Client: The target is a putative antibiotic biosynthesis monooxygenase from Parachlamydiaceae, possibly one domain of it, and the binder is a nanobody. Both chains are numbered sequentially.
Target sequence: MLTVIAKITARQDQVLATKEVLENLVASTLKEEGCRSYELYESIEEKNVFIFHEEWESKELLDRHLASKHIADFVERSHELLAKPVEIDLLKKV
Starting nanobody, the first incumbent: DVQLVESGGGLVQAGGSLGLSCAASGTSDDDNFMGWYRQAPGKQREMVATSLSSGTTIYADSAKGRFTISRDNAKNTVYLQMNSLKPEDTAVYYCNYLYLDPRGYLMIYWGQGTQVTVSS

Computed backbone of the complex, before any changes:
Amino acid sequence: MLTVIAKITARQDQVLATKEVLENLVASTLKEEGCRSYELYESIEEKNVFIFHEEWESKELLDRHLASKHIADFVERSHELLAKPVEIDLLKKV
Amino acid sequence: DVQLVESGGGLVQAGGSLGLSCAASGTSDDDNFMGWYRQAPGKQREMVATSLSSGTTIYADSAKGRFTISRDNAKNTVYLQMNSLKPEDTAVYYCNYLYLDPRGYLMIYWGQGTQVTVSS
């Protein structure tokens, strides 16, 4: 089991558009093989910050997700929506 | 910055074969994904095949059995051999390069695209 934390920082004028795109990613990603959990959070203190908390069965299945069409589409739009690139931490439970 | 140069597109008859290549420059040694996507007029861009630096390959259902992706990690070059081509394979084919940089940022780069046209 591989845990992923992804931090997404929207441009200040793109918060609502970013949230909509991220909600659509949840729907697409939950259908993928190996996705055990894919949860989206809004930061309470930073209204333009979102966090994904993800659980994947393996690194290979996560890599297939990162190569998916819906991730590629999101990353292409991220130049317009995000203040900086998506930040990813790969974690294992201690 | 990563730069991608595709080549190999062109006009081919149905049933024919065509090889594409994509050379990446400005790359890092980190784990990365190089692949091919295509976009036909009026349609969304779709994945065709992706090669991970680990050697794992992923194919769309439409490509399985007909297309082969390969890569040369020393040259940072990815290849797509397309056999048994059909008119529905007509599209602009894009190379991409995706990696997680040392700061934890997920980066993706696209090439300019190369036209593949399959005549009936």
């Amino acid at each position: 089991m591989l845990t992923v934390i992804a931090k997404i920082t929207a441009r200040q004028d793109q918060v609502l558009a970013t949230k909509e795109v991220l909600e659509n990613l949840v729907a697409s990603t939950l259908k993928e093989e190996g996705c055990r959990s894919y949860e989206l959070y809004e930061s309470i203190e930073e209204k333009n910050v979102f966090i994904f908390h993800e659980e994947w069965e393996s690194k290979e299945l996560l890599d297939r997700h990162l190569a998916s069409k819906h991730i590629a589409d999101f990353v292409e739009r991220s130049h317009e929506l995000l203040a900086k690139p998506v930040e990813i931490d790969l974690l294992k439970k201690v | 910055d990563v730069q991608l140069v595709e080549s190999g597109g062109g006009l081919v008859q149905a049933g024919g074969s065509l090889g594409l290549s994509c050379a990446a420059s400005g790359t890092s040694d980190d784990d990365n994904f190089m692949g091919w996507y295509r976009q036909a007029p009026g349609k969304q861009r779709e994945m065709v095949a992706t090669s991970l630096s680990s050697g794992t390959t992923i194919y769309a259902d439409s490509a399985k059995g007909r297309f082969t992706i390969s890569r040369d990690n020393a040259k940072n070059t990815v290849y797509l051999q397309m056999n048994s081509l059909k008119p529905e394979d007509t599209a602009v084919y894009y190379c991409n390069y995706l990696y997680l940089d040392p700061r934890g940022y997920l980066m993706i780069y696209w090439g300019q695209g190369t036209q593949v046209t399959v005549s009936s």
Structures and outcomes alike are computed here, not measured, so everything said about binding is a prediction. The first step is L to I at position 100, in CDR3. Is this edit predicted to give the target a stronger partner than the incumbent?

Consultant: Yes, a stronger partner is predicted, by a plain margin, and I100 is carried forward. L100 only grazes the target's I88, whereas I100 lies firmly against it. The two side chains are equally greasy, so the gain probably comes from shape: a branched side chain may fit better beside I88.

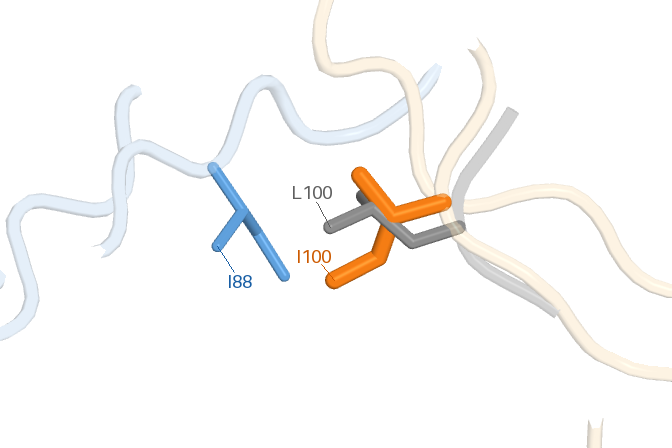
Close-up of L100I, with the old side chain in gray, the new one in orange and the target's I88 in blue. In every panel, a dashed line is a polar contact in that particular model; the text follows the consensus of the predictions, so the two can differ.

Client: The next step is T to H at position 56, in CDR2. True or false: compared with the incumbent, this edit is predicted to change binding very little?

Consultant: True; predicted binding is about the same, and the incumbent keeps T56. T56 has only a glancing contact with the target's E60, while H56 rests against the target's R64. Nearby, S54 gains a hydrogen bond to E60, and D31 forms a salt bridge with K59 but also sits near the like-charged D63. The contacts don't explain why these additions bring no net gain.

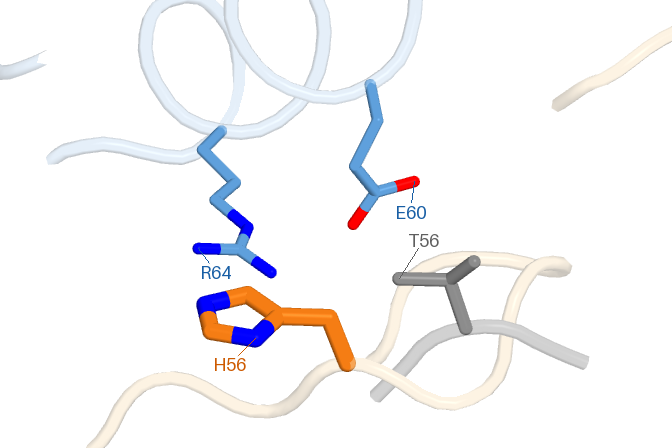
Close-up of T56H with the target's E60 and R64.

Client: Now F to P at position 33, in CDR1. Is this edit predicted to improve or worsen binding to the target?

Consultant: Neither; it looks neutral, and F33 stays. F33 covers the target's D63, L66 and A67. P33 is smaller and keeps only D63 and A67. Elsewhere, Y37 gains a hydrogen bond to the backbone of A67 and T56 one to E60, but R45 loses its salt bridge with E76 and T50 its contact with A67. Gains and losses may simply offset each other.

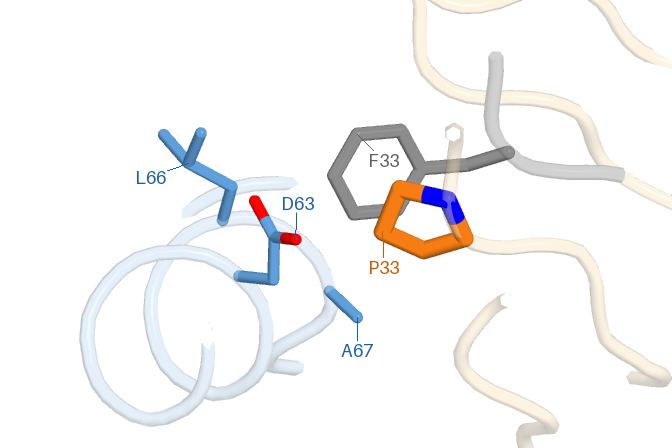
Close-up of F33P with the target's D63, L66 and A67.

Client: This step makes three edits in CDR2: L to W at position 52, T to M at 57 and I to T at 58. Together, are they predicted to make a stronger partner than the incumbent?

Consultant: No, a weaker one is predicted, and all three are dropped. W52 still rests against the target's D63, as L52 does. M57 has no lasting contact, where T57 just reaches R64. T58 loses the hold that I58 has on R64, perhaps because it is shorter and more polar. F33 also lets go of D63 and L66, and Y37 of A72, while D31 gains a salt bridge with K59. The step cannot say which edit does the damage.

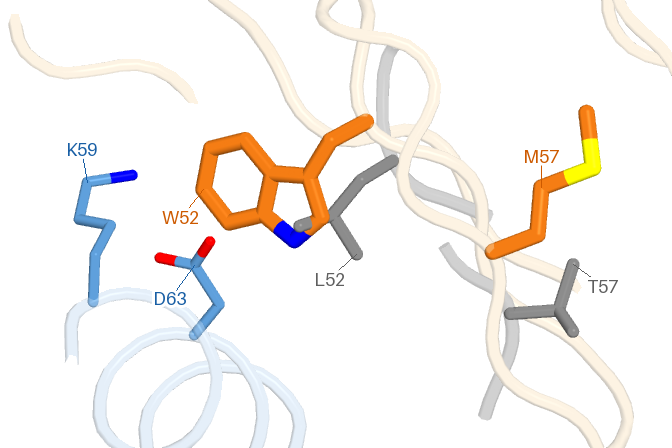
Close-up of L52W and T57M with the target's K59 and D63.

Client: Next is G to T at position 104, in CDR3. True or false: this edit is predicted to leave binding almost unchanged from the incumbent?

Consultant: False; predicted binding deteriorates sharply, so G104 stays. G104 pairs backbone to backbone with the target's I88. T104 keeps that hydrogen bond, and its side chain adds another to I88's backbone as well as direct contact with I88. On paper that is more contact, but I100 loses its own place against I88. A likely reason is crowding, since glycine has no side chain and threonine brings one into a close pairing.

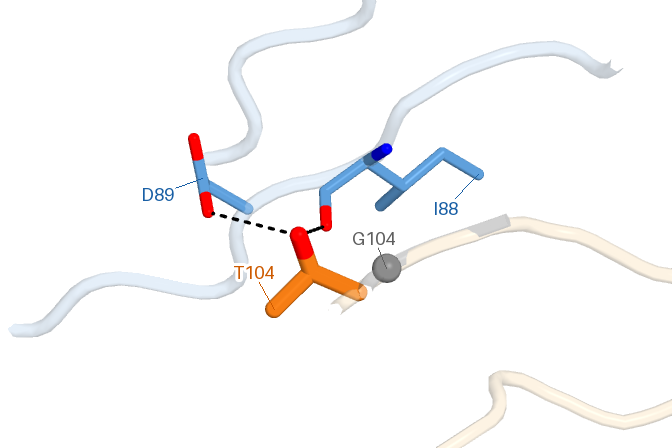
Close-up of G104T with the target's I88 and D89.

Client: Back to position 33 in CDR1, this time F to N. Is binding to the target predicted to improve or worsen?

Consultant: It improves, plainly, and N33 joins I100 in the incumbent. The broad contact of F33 with the target's D63, L66 and A67 disappears. In its place, N33's side chain makes a hydrogen bond to the backbone of D63. D31 now forms a salt bridge with K59, though it sits close to the like-charged D63, and L52 reaches R64. The polar amide may repay the lost greasy contact through its hydrogen bond.

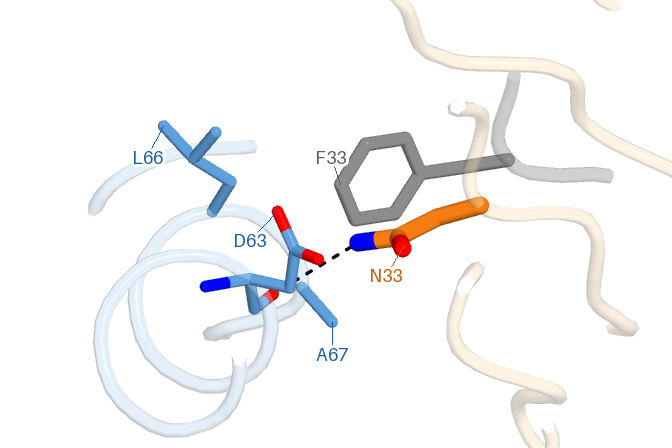
Close-up of F33N with the target's D63, L66 and A67.

Client: The same position again, now N to L at 33. Is the edit predicted to give a stronger partner than the incumbent?

Consultant: No, an equivalent one is predicted, and N33 stays. L33 gives up the hydrogen bond to D63's backbone but lies against the target's D63, L66 and A67. Around it, L52 loses R64 and S53 loses a hydrogen bond to D63. Greasy contact probably makes up for the lost polar ones, so a mid-sized side chain of either character seems acceptable here.

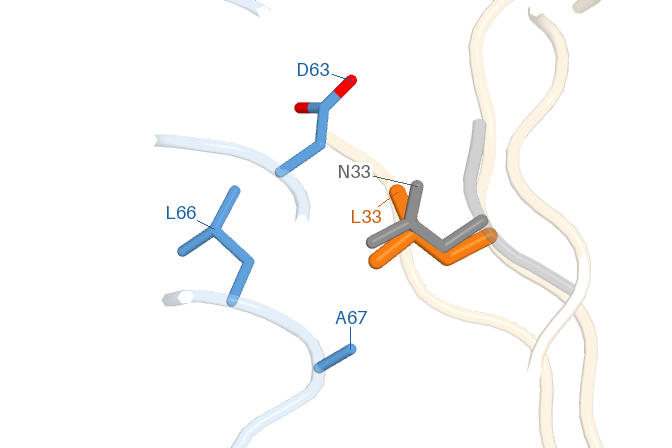
Close-up of N33L with the target's D63, L66 and A67.

Client: Now T to R at position 56, in CDR2. True or false: compared with the incumbent, this edit is predicted to change binding very little?

Consultant: False; predicted binding deteriorates, and T56 is kept. In the incumbent, T56 has a hydrogen bond to the target's E60. R56 replaces it with a salt bridge and closer contact with E60, and Q44 also touches K69. None of these contacts explains a loss. One possibility is that a positive charge is unwelcome so near the target's own R64.

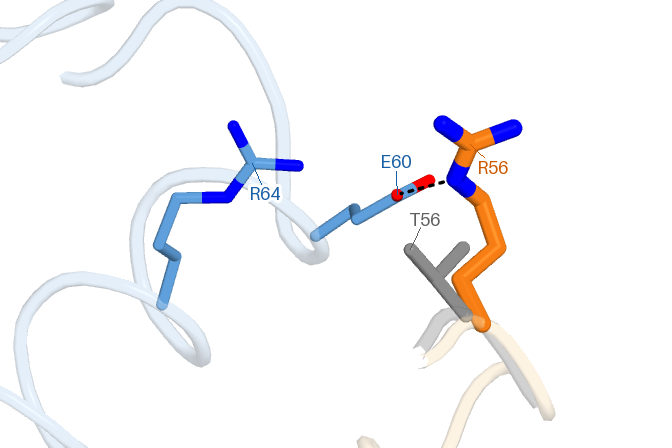
Close-up of T56R with the target's E60 and R64.

Client: Three edits at once: L to I at position 52 and S to Y at 53, both in CDR2, and L to T at 106 in CDR3. Is binding predicted to improve or worsen?

Consultant: It worsens, by a large margin, and the incumbent stands. It has L52 against the target's D63 and R64, S53 hydrogen-bonded to D63, and L106 against L66 and I88 with a backbone hydrogen bond to V86. For the variant, the prediction doesn't settle on a trustworthy arrangement, so its new contacts can't be read. Swapping greasy L106 for smaller, polar threonine is a plausible culprit, but the edits are not separated.

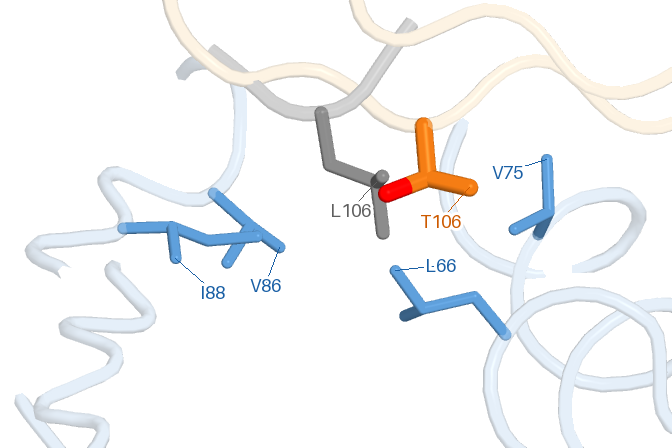
Close-up of L106T with the target's L66, V75, V86 and I88.

Client: Another trio: L to I at position 52 in CDR2, with Y to F at 105 and L to K at 106 in CDR3. Are they predicted to yield a stronger partner than the incumbent?

Consultant: No, a far weaker one is predicted, and none is kept. In the incumbent, Y105 lies against the target's P85 and E87, and L52 and L106 hold the places just described. Again the variant's modelled placement is too uncertain to read contacts from. Putting a charged lysine where L106 meets greasy L66 and I88 probably hurts, though the blame can't be divided among the three.

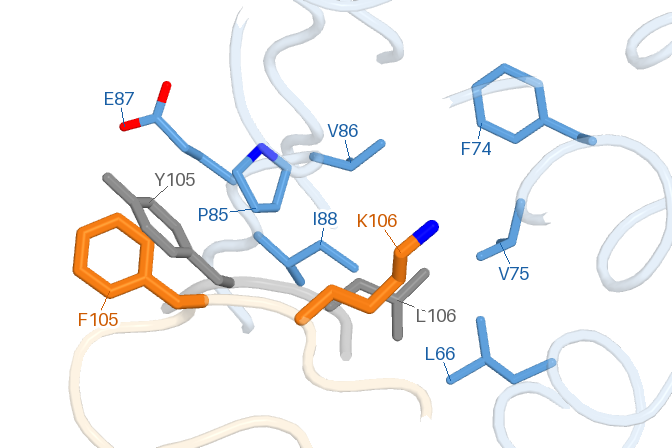
Close-up of L106K and Y105F, laid onto the earlier design's pose, with the target's L66, F74, V75, P85, V86, E87 and I88.

Client: A single edit in CDR1: D to L at position 31. True or false: binding is predicted to stay much as it is in the incumbent?

Consultant: False; predicted binding deteriorates, and D31 stays. D31 forms a salt bridge with the target's K59, at the cost of sitting near the like-charged D63. L31 still touches K59 and escapes that repulsion, but it has no charge to offer. The lost salt bridge is the likely reason.

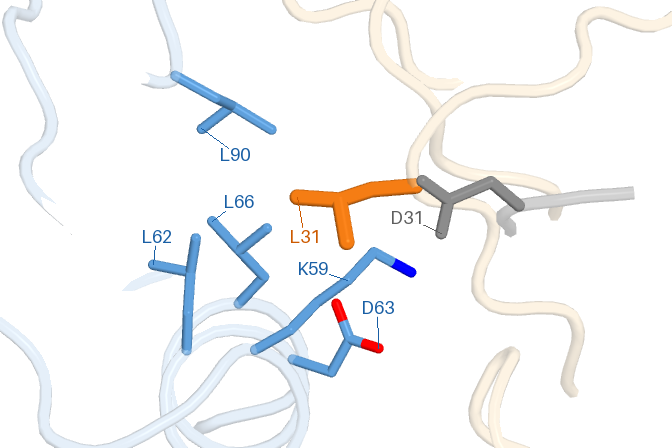
Close-up of D31L with the target's K59, L62, D63, L66 and L90.

Client: Next, L to R at position 52, in CDR2. Is this edit predicted to improve or worsen binding to the target?

Consultant: It worsens, by a large margin, so L52 stays. L52 rests against the target's D63 and R64. R52 keeps D63 and adds a salt bridge with it, but loses R64 and comes close to K59, which is also positive. N33 and S53 both lose their hydrogen bonds to D63. The new salt bridge probably can't pay for the repulsion and the displaced neighbours.

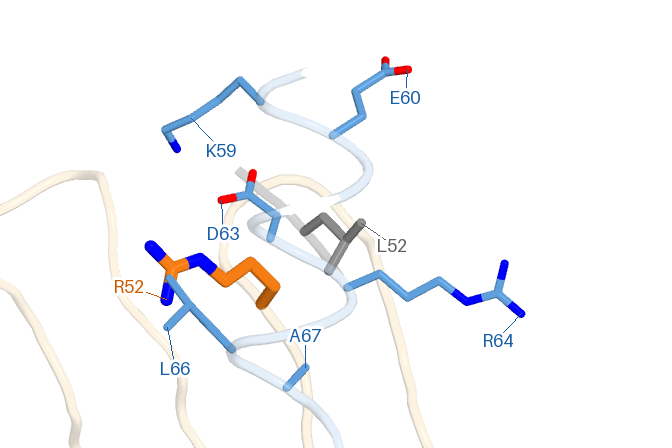
Close-up of L52R with the target's K59, E60, D63, R64, L66 and A67.

Client: A small change in CDR2: I to V at position 58. Is it predicted to give the target a stronger partner than the incumbent?

Consultant: No, an equivalent one is predicted, and I58 stays. V58 lies against the target's R64 just as I58 does, and S54 picks up contact with E60. Both side chains are branched and greasy, so the shorter one probably does the same job.

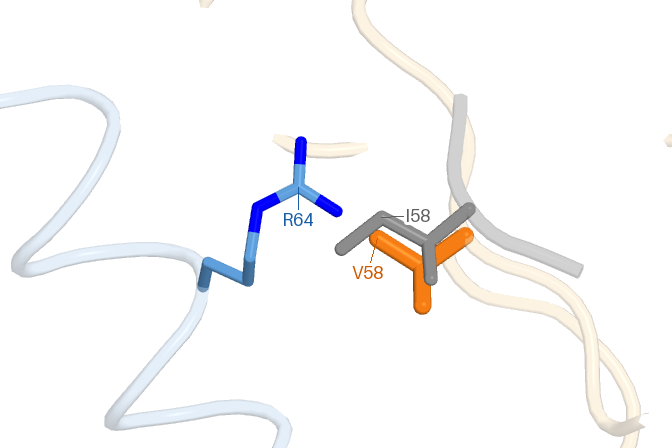
Close-up of I58V with the target's R64.

Client: Three edits together: S to P at position 53 and T to G at 56, both in CDR2, and I to R at 108 in CDR3. True or false: they are predicted to change binding very little?

Consultant: False; predicted binding improves plainly, and all three are carried forward. P53 trades S53's hydrogen bond to the target's D63 for direct contact with it. G56 gives up T56's hydrogen bond to E60 and only brushes E60 and R64. I108 touches V75, while R108 covers both A72 and V75, and its side chain hydrogen-bonds to A72's backbone. S54 gains contact with E60, but R45 loses its salt bridge with E76. Arginine's length and polar end may help, but no variant isolates any of the three.

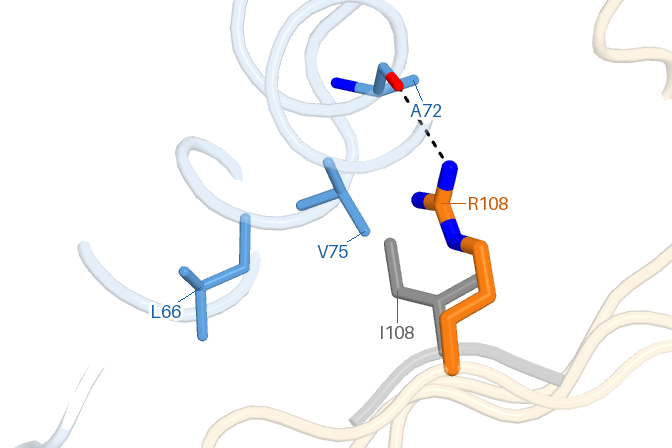
Close-up of I108R with the target's L66, A72 and V75.

Client: Position 106 in CDR3 on its own now, L to V. Is binding predicted to improve or worsen?

Consultant: It worsens, by a large margin, and L106 stays. V106 keeps the backbone hydrogen bond to the target's V86 and still touches I88, with V86 added. But I100 loses L90, and R108 loses its hydrogen bond to A72's backbone. Valine is greasy but shorter, so it probably fills the space less well and unsettles its neighbours.

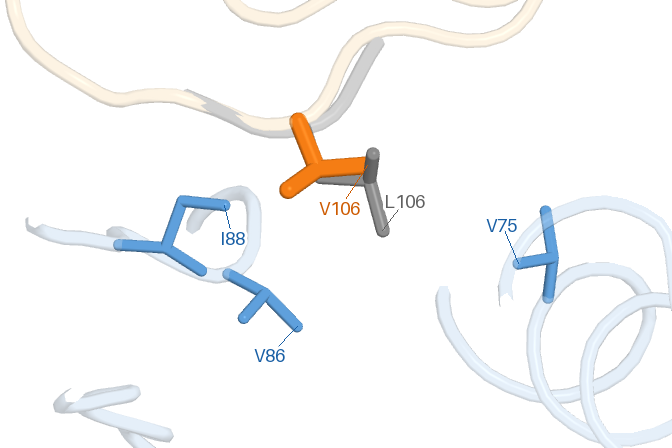
Close-up of L106V with the target's V75, V86 and I88.

Client: The next trio is L to S at position 52 in CDR2, with Y to E at 105 and R to V at 108 in CDR3. Do they make a stronger partner than the incumbent, by prediction?

Consultant: No, a far weaker one, and all three are dropped. S52 keeps the target's D63 but loses R64. E105 keeps P85 but loses E87, and V108 keeps V75 but loses both contacts with A72. R45 regains its salt bridge with E76, which is evidently not enough. Each edit gives up contact, and a negative E105 near the target's negative E87 is probably unfavorable, but the shares of blame are unknown.

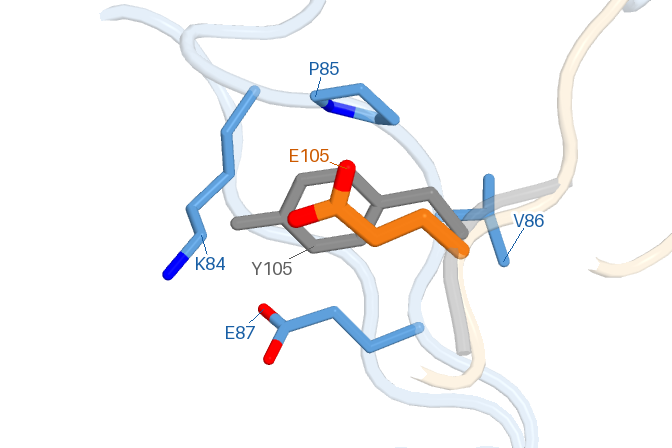
Close-up of Y105E with the target's K84, P85, V86 and E87.

Client: Position 33 in CDR1 once more, N to Y. True or false: compared with the incumbent, this edit is predicted to change binding very little?

Consultant: False; predicted binding deteriorates, and N33 stays. Y33 has a hydrogen bond to the target's D63, though no longer to its backbone, and lies against D63 and L66. Meanwhile S54 loses E60, L98 loses L66 and I100 loses L90. The bulky ring probably gains its contacts by disturbing those neighbours.

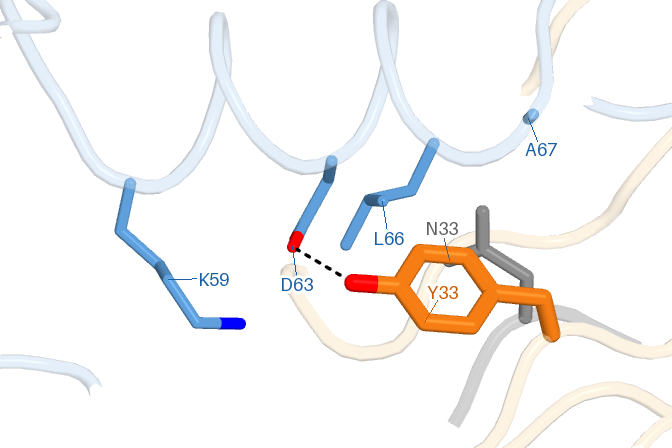
Close-up of N33Y with the target's K59, D63, L66 and A67.

Client: Three lysines in CDR2: L to K at position 52, P to K at 53 and S to K at 54. Is this predicted to improve or worsen binding?

Consultant: It worsens, by a large margin, and the incumbent is unchanged. K52 gains a salt bridge with the target's D63 but loses R64. K53 and K54 hold nothing steadily, where P53 touches D63 and S54 touches E60. Q44 gains a hydrogen bond to K69 and I58 contact with D63, while R108 loses its hydrogen bond to A72's backbone. Three positive charges facing a surface that includes K59 and R64 are a likely problem, though the edits are not separated.

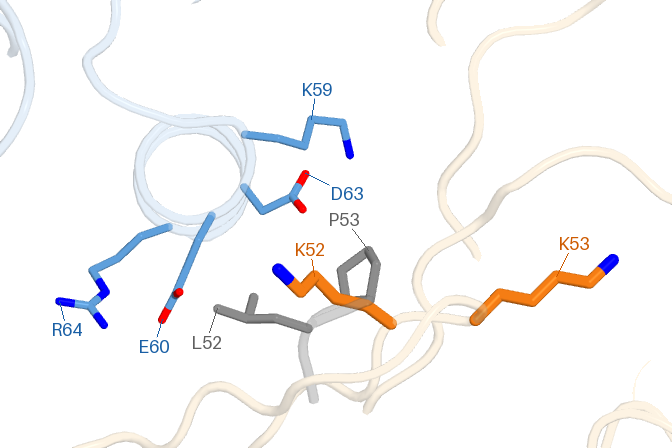
Close-up of L52K and P53K with the target's K59, E60, D63 and R64.

Client: That is the last step. Which design stands as the overall best, and what does this target want from a binder?

Consultant: The best is the incumbent carrying I100, N33, P53, G56 and R108, predicted to bind far better than the start.
Final design: DVQLVESGGGLVQAGGSLGLSCAASGTSDDDNNMGWYRQAPGKQREMVATSLPSGGTIYADSAKGRFTISRDNAKNTVYLQMNSLKPEDTAVYYCNYLYIDPRGYLMRYWGQGTQVTVSS

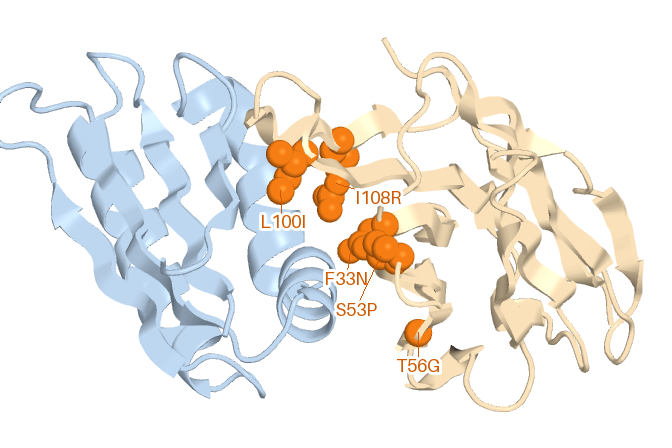
The whole final complex, with the target in pale blue, the binder in pale orange and the side chains that differ from the start as orange spheres.

Consultant: The predictions favor a greasy CDR3 core against the target's strand residues V86, I88 and L90. Position 106 wants leucine: valine alone is costly, and threonine and lysine appear only in losing groups. Isoleucine beats leucine at 100. Glycine suits 104, where threonine, the only alternative tried, does badly. Y105 is best kept against P85 and E87, though its replacements were never tested alone.

Facing the target's helix, position 31 wants a negative charge for K59. Position 33 takes asparagine or leucine equally well; phenylalanine and tyrosine each fare worse than asparagine. Position 52 wants leucine, touching both D63 and R64; arginine there is harmful despite its salt bridge, and every group that replaces L52 loses. Position 58 wants a branched, greasy side chain against R64. Position 56 tolerates histidine but not arginine. P53, G56 and R108 are favored as a set, with their separate merits unknown.

What to avoid is added positive charge in CDR2 near K59 and R64, polar or shortened side chains at 106, and bulk at 104. A new salt bridge or extra contact is no guarantee of a gain: several losing edits have one, often while their neighbours lose their hold.